Q: The target is protein FraH from Cyanophyceae: MEMPQGLEIIHIGKPNEQIPPDLDVSGLPDADVVSRIHADIRNEAGIFYIEDVGSSNGTYINYNALSPGNRHRLRPGDRISLGKGDLVTFIFQLS

The starting nanobody, numbered sequentially along the chain, is: QVQLVESGGGSAQPGGSLRLSCAVSGSIFRKSLFGWFRQAPGKQRELVARIMRGITLLNYADSVKGRFTISRDNGWNTVYLQSNSLKPEDSAVYYCNVEEKDPVTGKTLSYWGQGTQVTVSS

A model of the two together, with the target as the first chain:
């Protein structure tokens, strides 16, 4: 059975042997604040969620801390910051 | 295998604009990470902008935020860098890059174009 298109997971972090990242931030300025296994973005039938999966410095959505273990439904234009202080920041967009 | 060909470089005045294109041929995976990098003489290659296929996440170097925009066509046959408000310090060879995770081996595959020169006069 092939994996359905809407069940994809994007691992965000830095190189490691346990869960290699799909989005590797190690080449960015301030990547020191980012955990090797930091956050996941899940695509569930076209709806995108982000979850902090045990980061040391947290994940922030539009400057608000995302509680570890909680999922946030991403909307176009959301700012995703890895660590406090807006140091490593991505903008989510659909297509 | 993937091949990348940059175009759209050239000379510009300070404050001007250039639109760089990266033509992509070959099959790319759903979770490919596209990037524009640049290298000025005597300096290390640095990231300018990245865009991820699959989900669209955008990341920019601080030095180009608000001035440069990375984008792509619907089929991911071309990735663009719209470079506005150009400064002499933006002068460099600009390279297109794609990184993919091999689904069988898990290794990162990295492909580079040959580069396109951008020169902003003083």
């Amino acid at each position: 059975m092939e994996m359905p298109q809407g069940l994809e997971i994007i691992h965000i972090g830095k190189p490691n042997e346990q869960i290699p990242p799909d989005l590797d931030v190690s080449g960015l300025p301030d990547a020191d604040v980012v955990s090797r296994i930091h956050a996941d973005i899940r695509n569930e039938a076209g709806i995108f969620y982000i979850e902090d999966v045990g980061s040391s410095n947290g994940t922030y959505i539009n400057y608000n801390a995302l509680s570890p273990g909680n999922r946030h439904r991403l909307r176009p234009g959301d700012r995703i910051s890895l660590g406090k202080g807006d140091l490593v920041t991505f903008i989510f967009q659909l297509s | 295998q993937v091949q990348l060909v940059e175009s759209g470089g050239g000379s510009a005045q300070p404050g001007g604009s250039l639109r760089l294109s990266c033509a992509v041929s070959g099959s790319i995976f759903r979770k490919s990470l596209f990037g524009w990098f640049r290298q000025a003489p005597g300096k290390q290659r640095e990231l300018v902008a990245r865009i991820m296929r699959g989900i669209t996440l955008l990341n920019y170097a601080d030095s180009v935020k608000g001035r440069f925009t990375i984008s792509r066509d619907n089929g991911w046959n071309t990735v663009y860098l719209q470079s506005n408000s150009l400064k002499p310090e933006d002068s460099a060879v600009y390279y297109c890059n794609v990184e993919e995770k091999d689904p069988v081996t898990g290794k990162t595959l990295s492909y580079w174009g040959q580069g396109t020169q951008v020169t902003v006069s003083s």

A: All structures and binding outcomes here are computer predictions, not measurements.

Q: Is the K31→Y + I55→Y candidate a weaker or stronger partner for the target?

A: Weaker, the prediction says. In CDR1, K31 forms a salt bridge with target D22, while I55 in CDR2 sits against the target's hydrophobic I10, I41, F48 and F92. The double mutant has no reliable pose. Lost charge or crowding could be responsible, so the starting design remains the baseline.

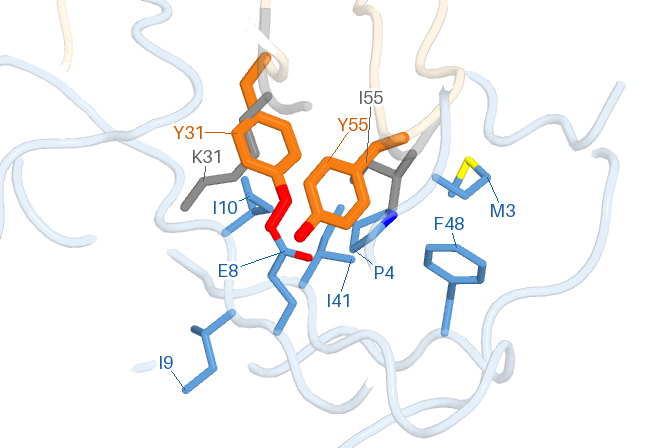
K31→Y + I55→Y is shown near target I10, I41 and F48, with old side chains gray, new ones orange and target residues blue. Dashes in these pictures mark polar contacts in a single prediction; the description keeps to bonds found in a majority of the models.

Q: After the L57→I mutation, does binding go down?

A: No, predicted binding stays about level. L57, in CDR2, rests on target I41, F90 and F92. Isoleucine trades F92 for L23, apparently an even exchange of hydrophobic contacts. The baseline keeps leucine.

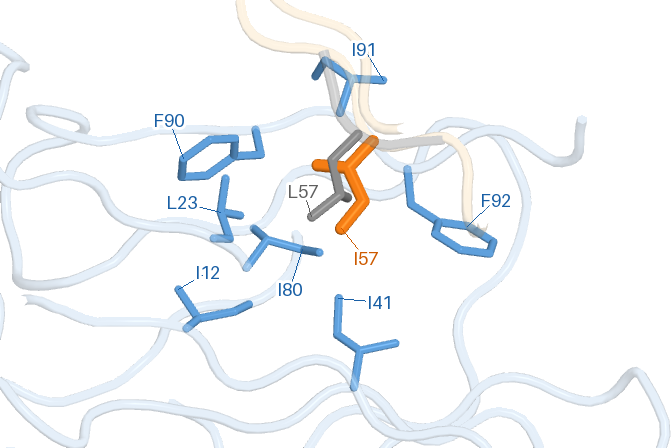
L57→I is shown among target L23, I41, F90 and F92.

Q: Assess whether I55→V damages binding.

A: It doesn't; modelled binding improves. Valine still reaches target I10, I41, F48 and F92, and the binder's M52 gains contact with target L23. Losing one carbon may let the loop settle more snugly. V55 joins the baseline.

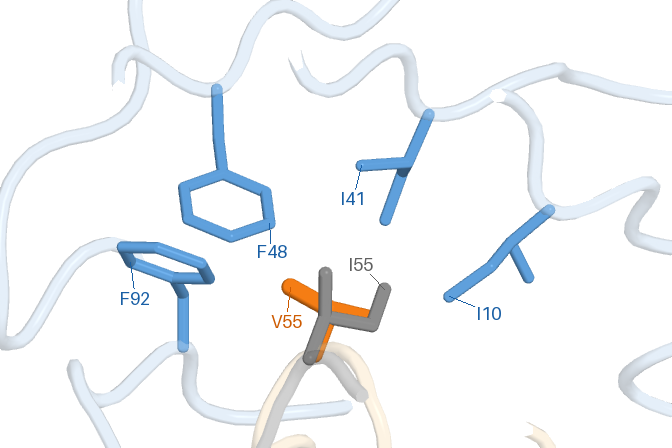
I55→V is shown against target I10, I41, F48 and F92.

Q: Tell me whether L33→D affects binding.

A: It seems to: predicted binding weakens sharply. L33, in CDR1, lies against target L23, and with aspartate no convincing complex emerges. The mutation probably spoils a hydrophobic contact while bringing negative charge near the target's acidic D22 and D24. L33 stays.

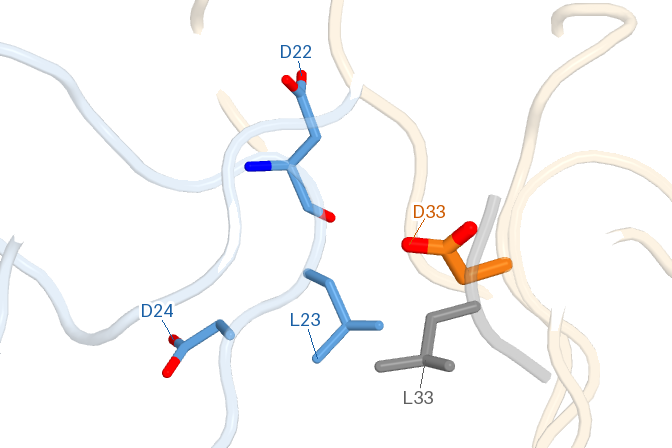
L33→D is shown beside target D22, L23 and D24.

Q: Does L57→F make a weaker or stronger partner?

A: Much weaker, by prediction. Leucine's fit against target I41, F90 and F92 gives way to an uncertain pose. Since isoleucine is tolerated, the ring's size or shape is the likely problem. The baseline is unchanged.

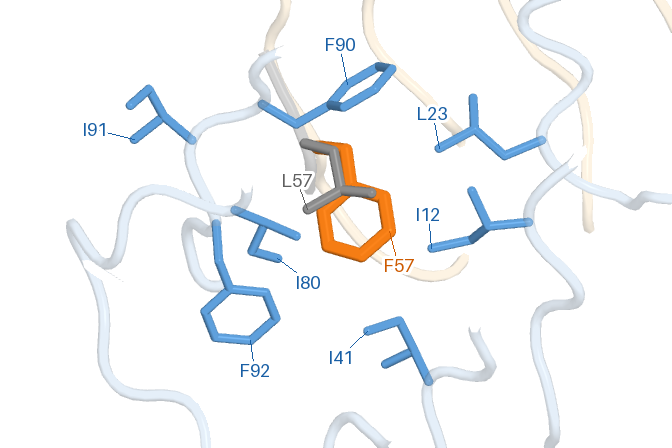
L57→F is shown near target I41, I80, F90 and F92.

Q: With L57→F + E99→D, does binding go down?

A: Yes, computed binding goes down, though less than with L57→F alone. F57 now finds a place on target L23, I80 and F90, but loses I41 and F92. In CDR3, E99 sits near the like-charged target D24, whereas the shorter aspartate makes no lasting contact. Reduced repulsion may soften the loss, but neither mutation is kept.

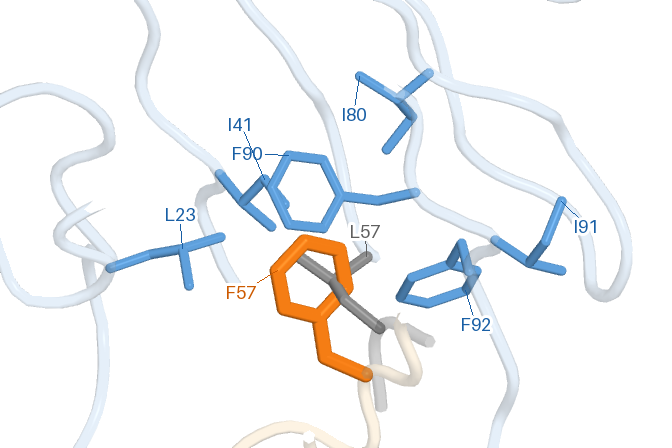
L57→F is shown among target L23, I80 and F90.

Q: Assess whether M52→F harms binding.

A: It doesn't; predicted binding improves greatly. Like methionine, this CDR2 phenylalanine contacts target I10, D22 and L23, and its broad, rigid ring plausibly covers them better. The binder's K101 shifts its backbone-directed hydrogen bond from target P20 to P21. The gain comes even though binder L47 leaves target L28 and binder R50 loses its hydrogen bond to target D24. F52 enters the baseline.

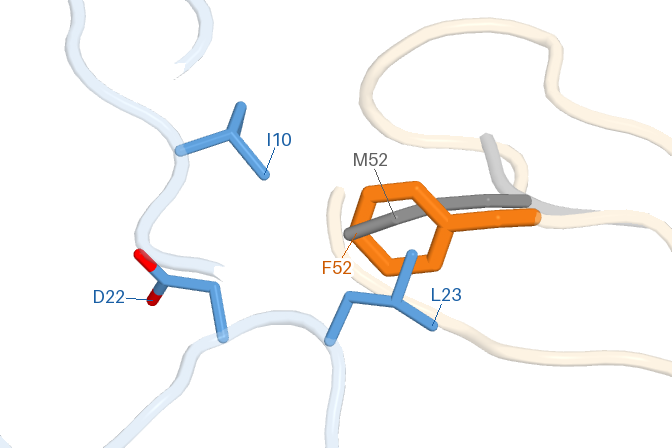
M52→F is shown against target I10, D22 and L23.

Q: Tell me whether R53→S + G54→A affects binding.

A: It seems to: modelled binding improves. Neither original CDR2 residue has a steady contact with the target. S53 has none either, and A54 only grazes target I10, so contacts explain little. Replacing glycine might steady the loop, but the two effects can't be separated. Both mutations are carried forward.

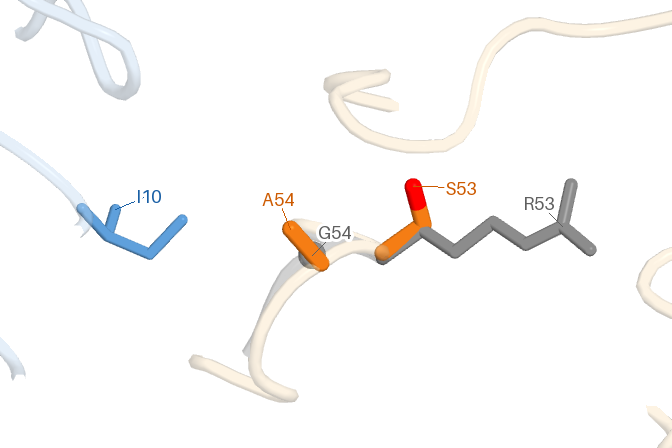
R53→S + G54→A is shown near target I10.

Q: Is L33→H + F52→K a weaker or stronger partner?

A: Far weaker, the prediction suggests. Both original residues lean on target L23, and F52 also covers I10 and D22. The candidate has no dependable pose, probably because polar side chains suit this largely hydrophobic spot poorly. The baseline stands.

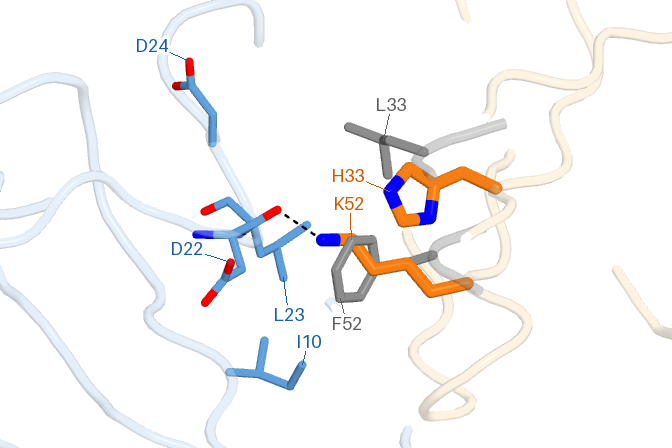
L33→H + F52→K is shown near target I10, D22, L23 and D24.

Q: After L58→F, does binding drop?

A: Yes, it is predicted to drop steeply. L58, in CDR2, makes a backbone-to-backbone hydrogen bond with target I91 and touches Q93. Phenylalanine keeps both and adds packing against I91, so the contacts don't account for the loss. L58 is retained.

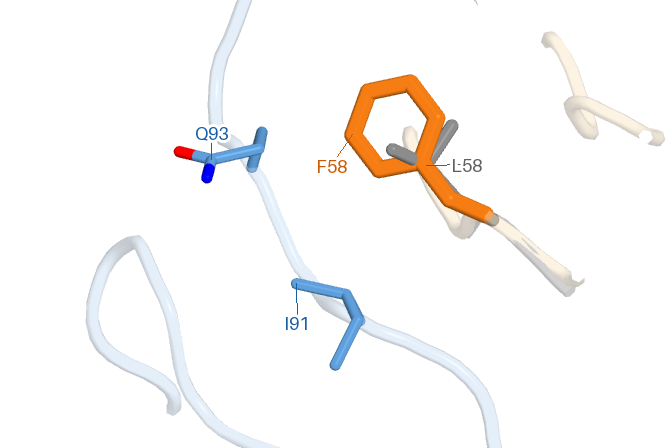
L58→F is shown beside target I91 and Q93.

Q: Assess whether F52→S + K101→R damages binding.

A: It does; computed binding suffers badly. Serine gives up the ring's hold on target I10 and D22 and hardly reaches L23. In CDR3, the baseline's K101 only brushes target P20 and P21, while arginine packs against P20, hydrogen-bonds to the P21 backbone and forms a salt bridge with D22. Binder K31, L33 and R72 also lose packing. The new polar contacts seemingly can't offset the lost surface, and the candidate is dropped.

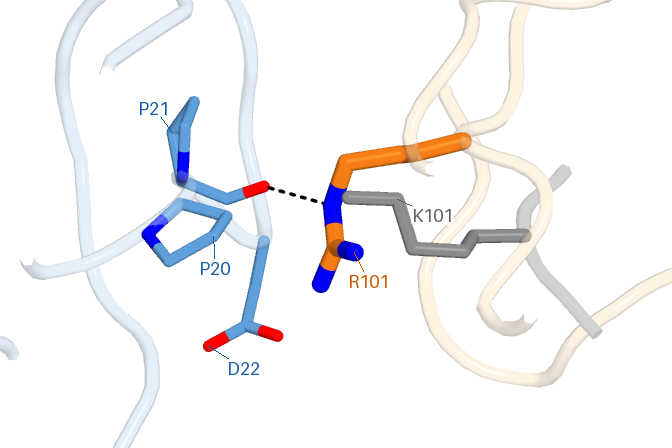
K101→R is shown beside target P20, P21 and D22.

Q: Tell me whether L58→I + N59→S affects binding.

A: It seems to: predicted binding weakens. I58 preserves leucine's contacts with target I91 and Q93. Its neighbor N59 touches target L28 and F90 and hydrogen-bonds to the T89 backbone, whereas serine keeps only F90. That points to the shorter serine, although isoleucine may contribute. Neither is adopted.

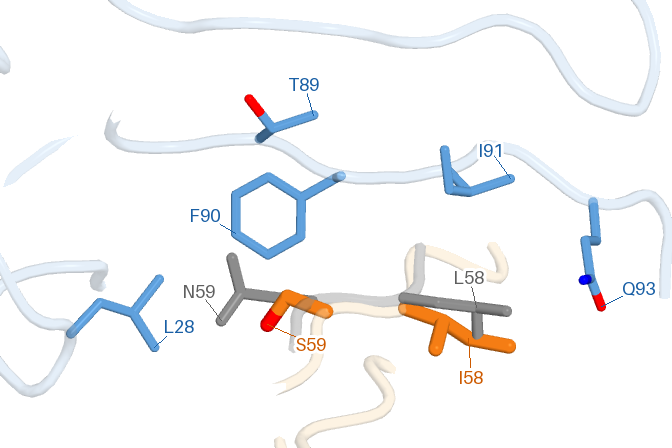
L58→I + N59→S is shown along target L28, T89, F90, I91 and Q93.

Q: Does T56→N + E100→D give a weaker or stronger partner?

A: Weaker, as modelled. T56, in CDR2, packs against target Q93 and pairs with its backbone. Asparagine does the same and adds a hydrogen bond to the target's L94 backbone, but binder framework residue R72 loses its hydrogen bond and packing with target S95. CDR3 position 100 makes no steady contact either way. The exchange around residue 56 may be a poor one, and the baseline holds.

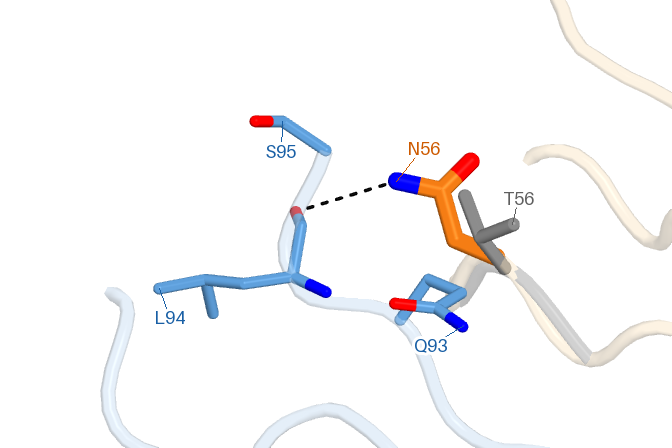
T56→N is shown beside target Q93, L94 and S95.

Q: Does binding go down after L57→E?

A: Yes, predicted binding falls a long way. Leucine's contacts with target I41, F90 and F92 are replaced by no trustworthy pose. Burying a charge among those nonpolar side chains is probably too costly. L57 stays.

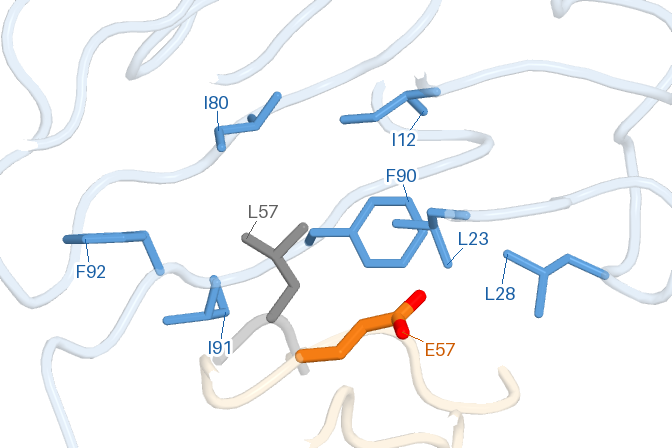
L57→E is laid onto the baseline's pose near target L23, I80, F90 and F92.

Q: Assess whether L33→Y + T56→N hurts binding.

A: It does; binding is expected to suffer greatly. Tyrosine exchanges packing on target L23 for a hydrogen bond to the D24 backbone. N56 adds a hydrogen bond to the target's Q93 backbone, and binder K65 gains a salt bridge with target D86, but R72 again loses its bond to target S95. The drop exceeds that of the other T56→N candidate, which suggests that losing L33 matters. The baseline is unchanged.

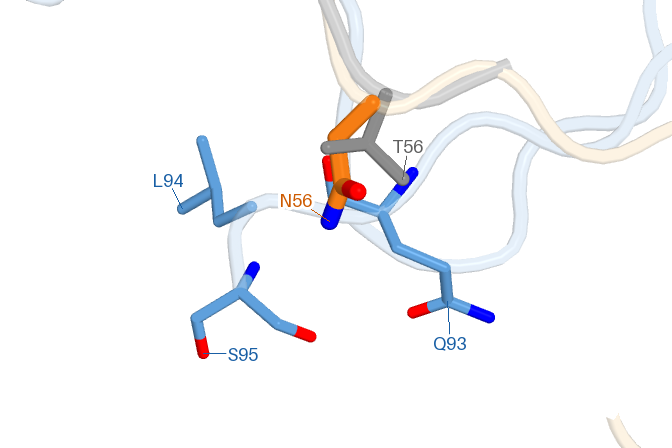
T56→N is shown near target Q93, L94 and S95.

Q: Tell me whether F52→Y + L57→F affects binding.

A: It seems to: modelled binding weakens severely. F52 normally covers target I10, D22 and L23, and L57 meets I41, F90 and F92, but this candidate has no credible pose. L57→F is already very damaging alone, so this says little about tyrosine at 52. Neither mutation is kept.

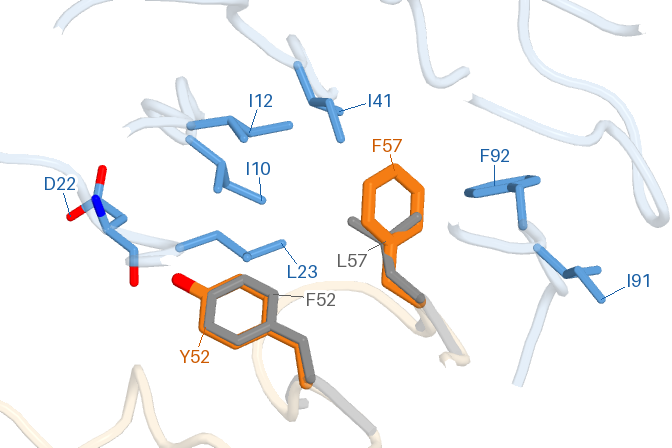
F52→Y + L57→F is shown among target I10, D22, L23, I41 and F92.

Q: Which design comes out best?

A: The one carrying M52→F + R53→S + G54→A + I55→V. It has a confidently modelled interface and is predicted to bind far better than the start.

Its sequence is: QVQLVESGGGSAQPGGSLRLSCAVSGSIFRKSLFGWFRQAPGKQRELVARIFSAVTLLNYADSVKGRFTISRDNGWNTVYLQSNSLKPEDSAVYYCNVEEKDPVTGKTLSYWGQGTQVTVSS

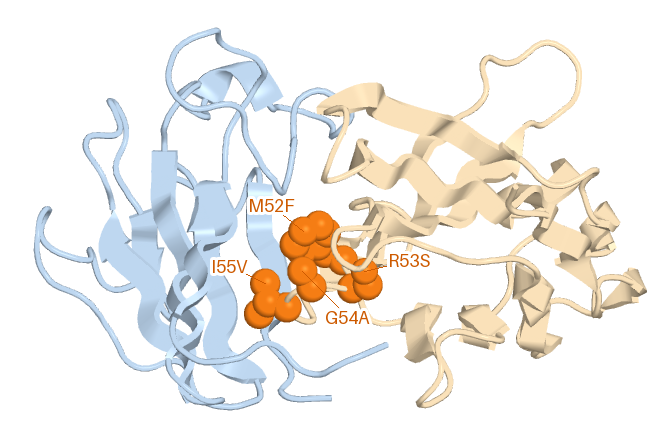
The final complex is shown with the target pale blue, the binder pale orange and the mutated side chains as orange spheres.

Q: What does this target want from a binder?

A: The predictions favor well-fitted hydrophobic side chains, mostly in CDR2. That means phenylalanine at 52 over target I10 and L23, a small valine at 55 against I10, I41, F48 and F92, and leucine or isoleucine at 57 against I41 and F90. Leucine at 33 adds cover for target L23, and serine and alanine are favored as a pair at 53 and 54.

Around that core, the best design keeps polar anchors. Binder T56 and L58 pair with the backbone of target Q93 and I91, while N59 and R72 hydrogen-bond to the backbone of T89 and S95. Binder R30 and K31 offer positive charges to target E8 and D22.

The predictions disfavor charge at 33 or 57 and phenylalanine at 57 or 58. Candidates with serine or lysine at 52 also fare poorly, though only seen alongside other mutations. Avoid trading hydrophobic fit for extra hydrogen bonds or salt bridges, which don't rescue predicted binding in these candidates.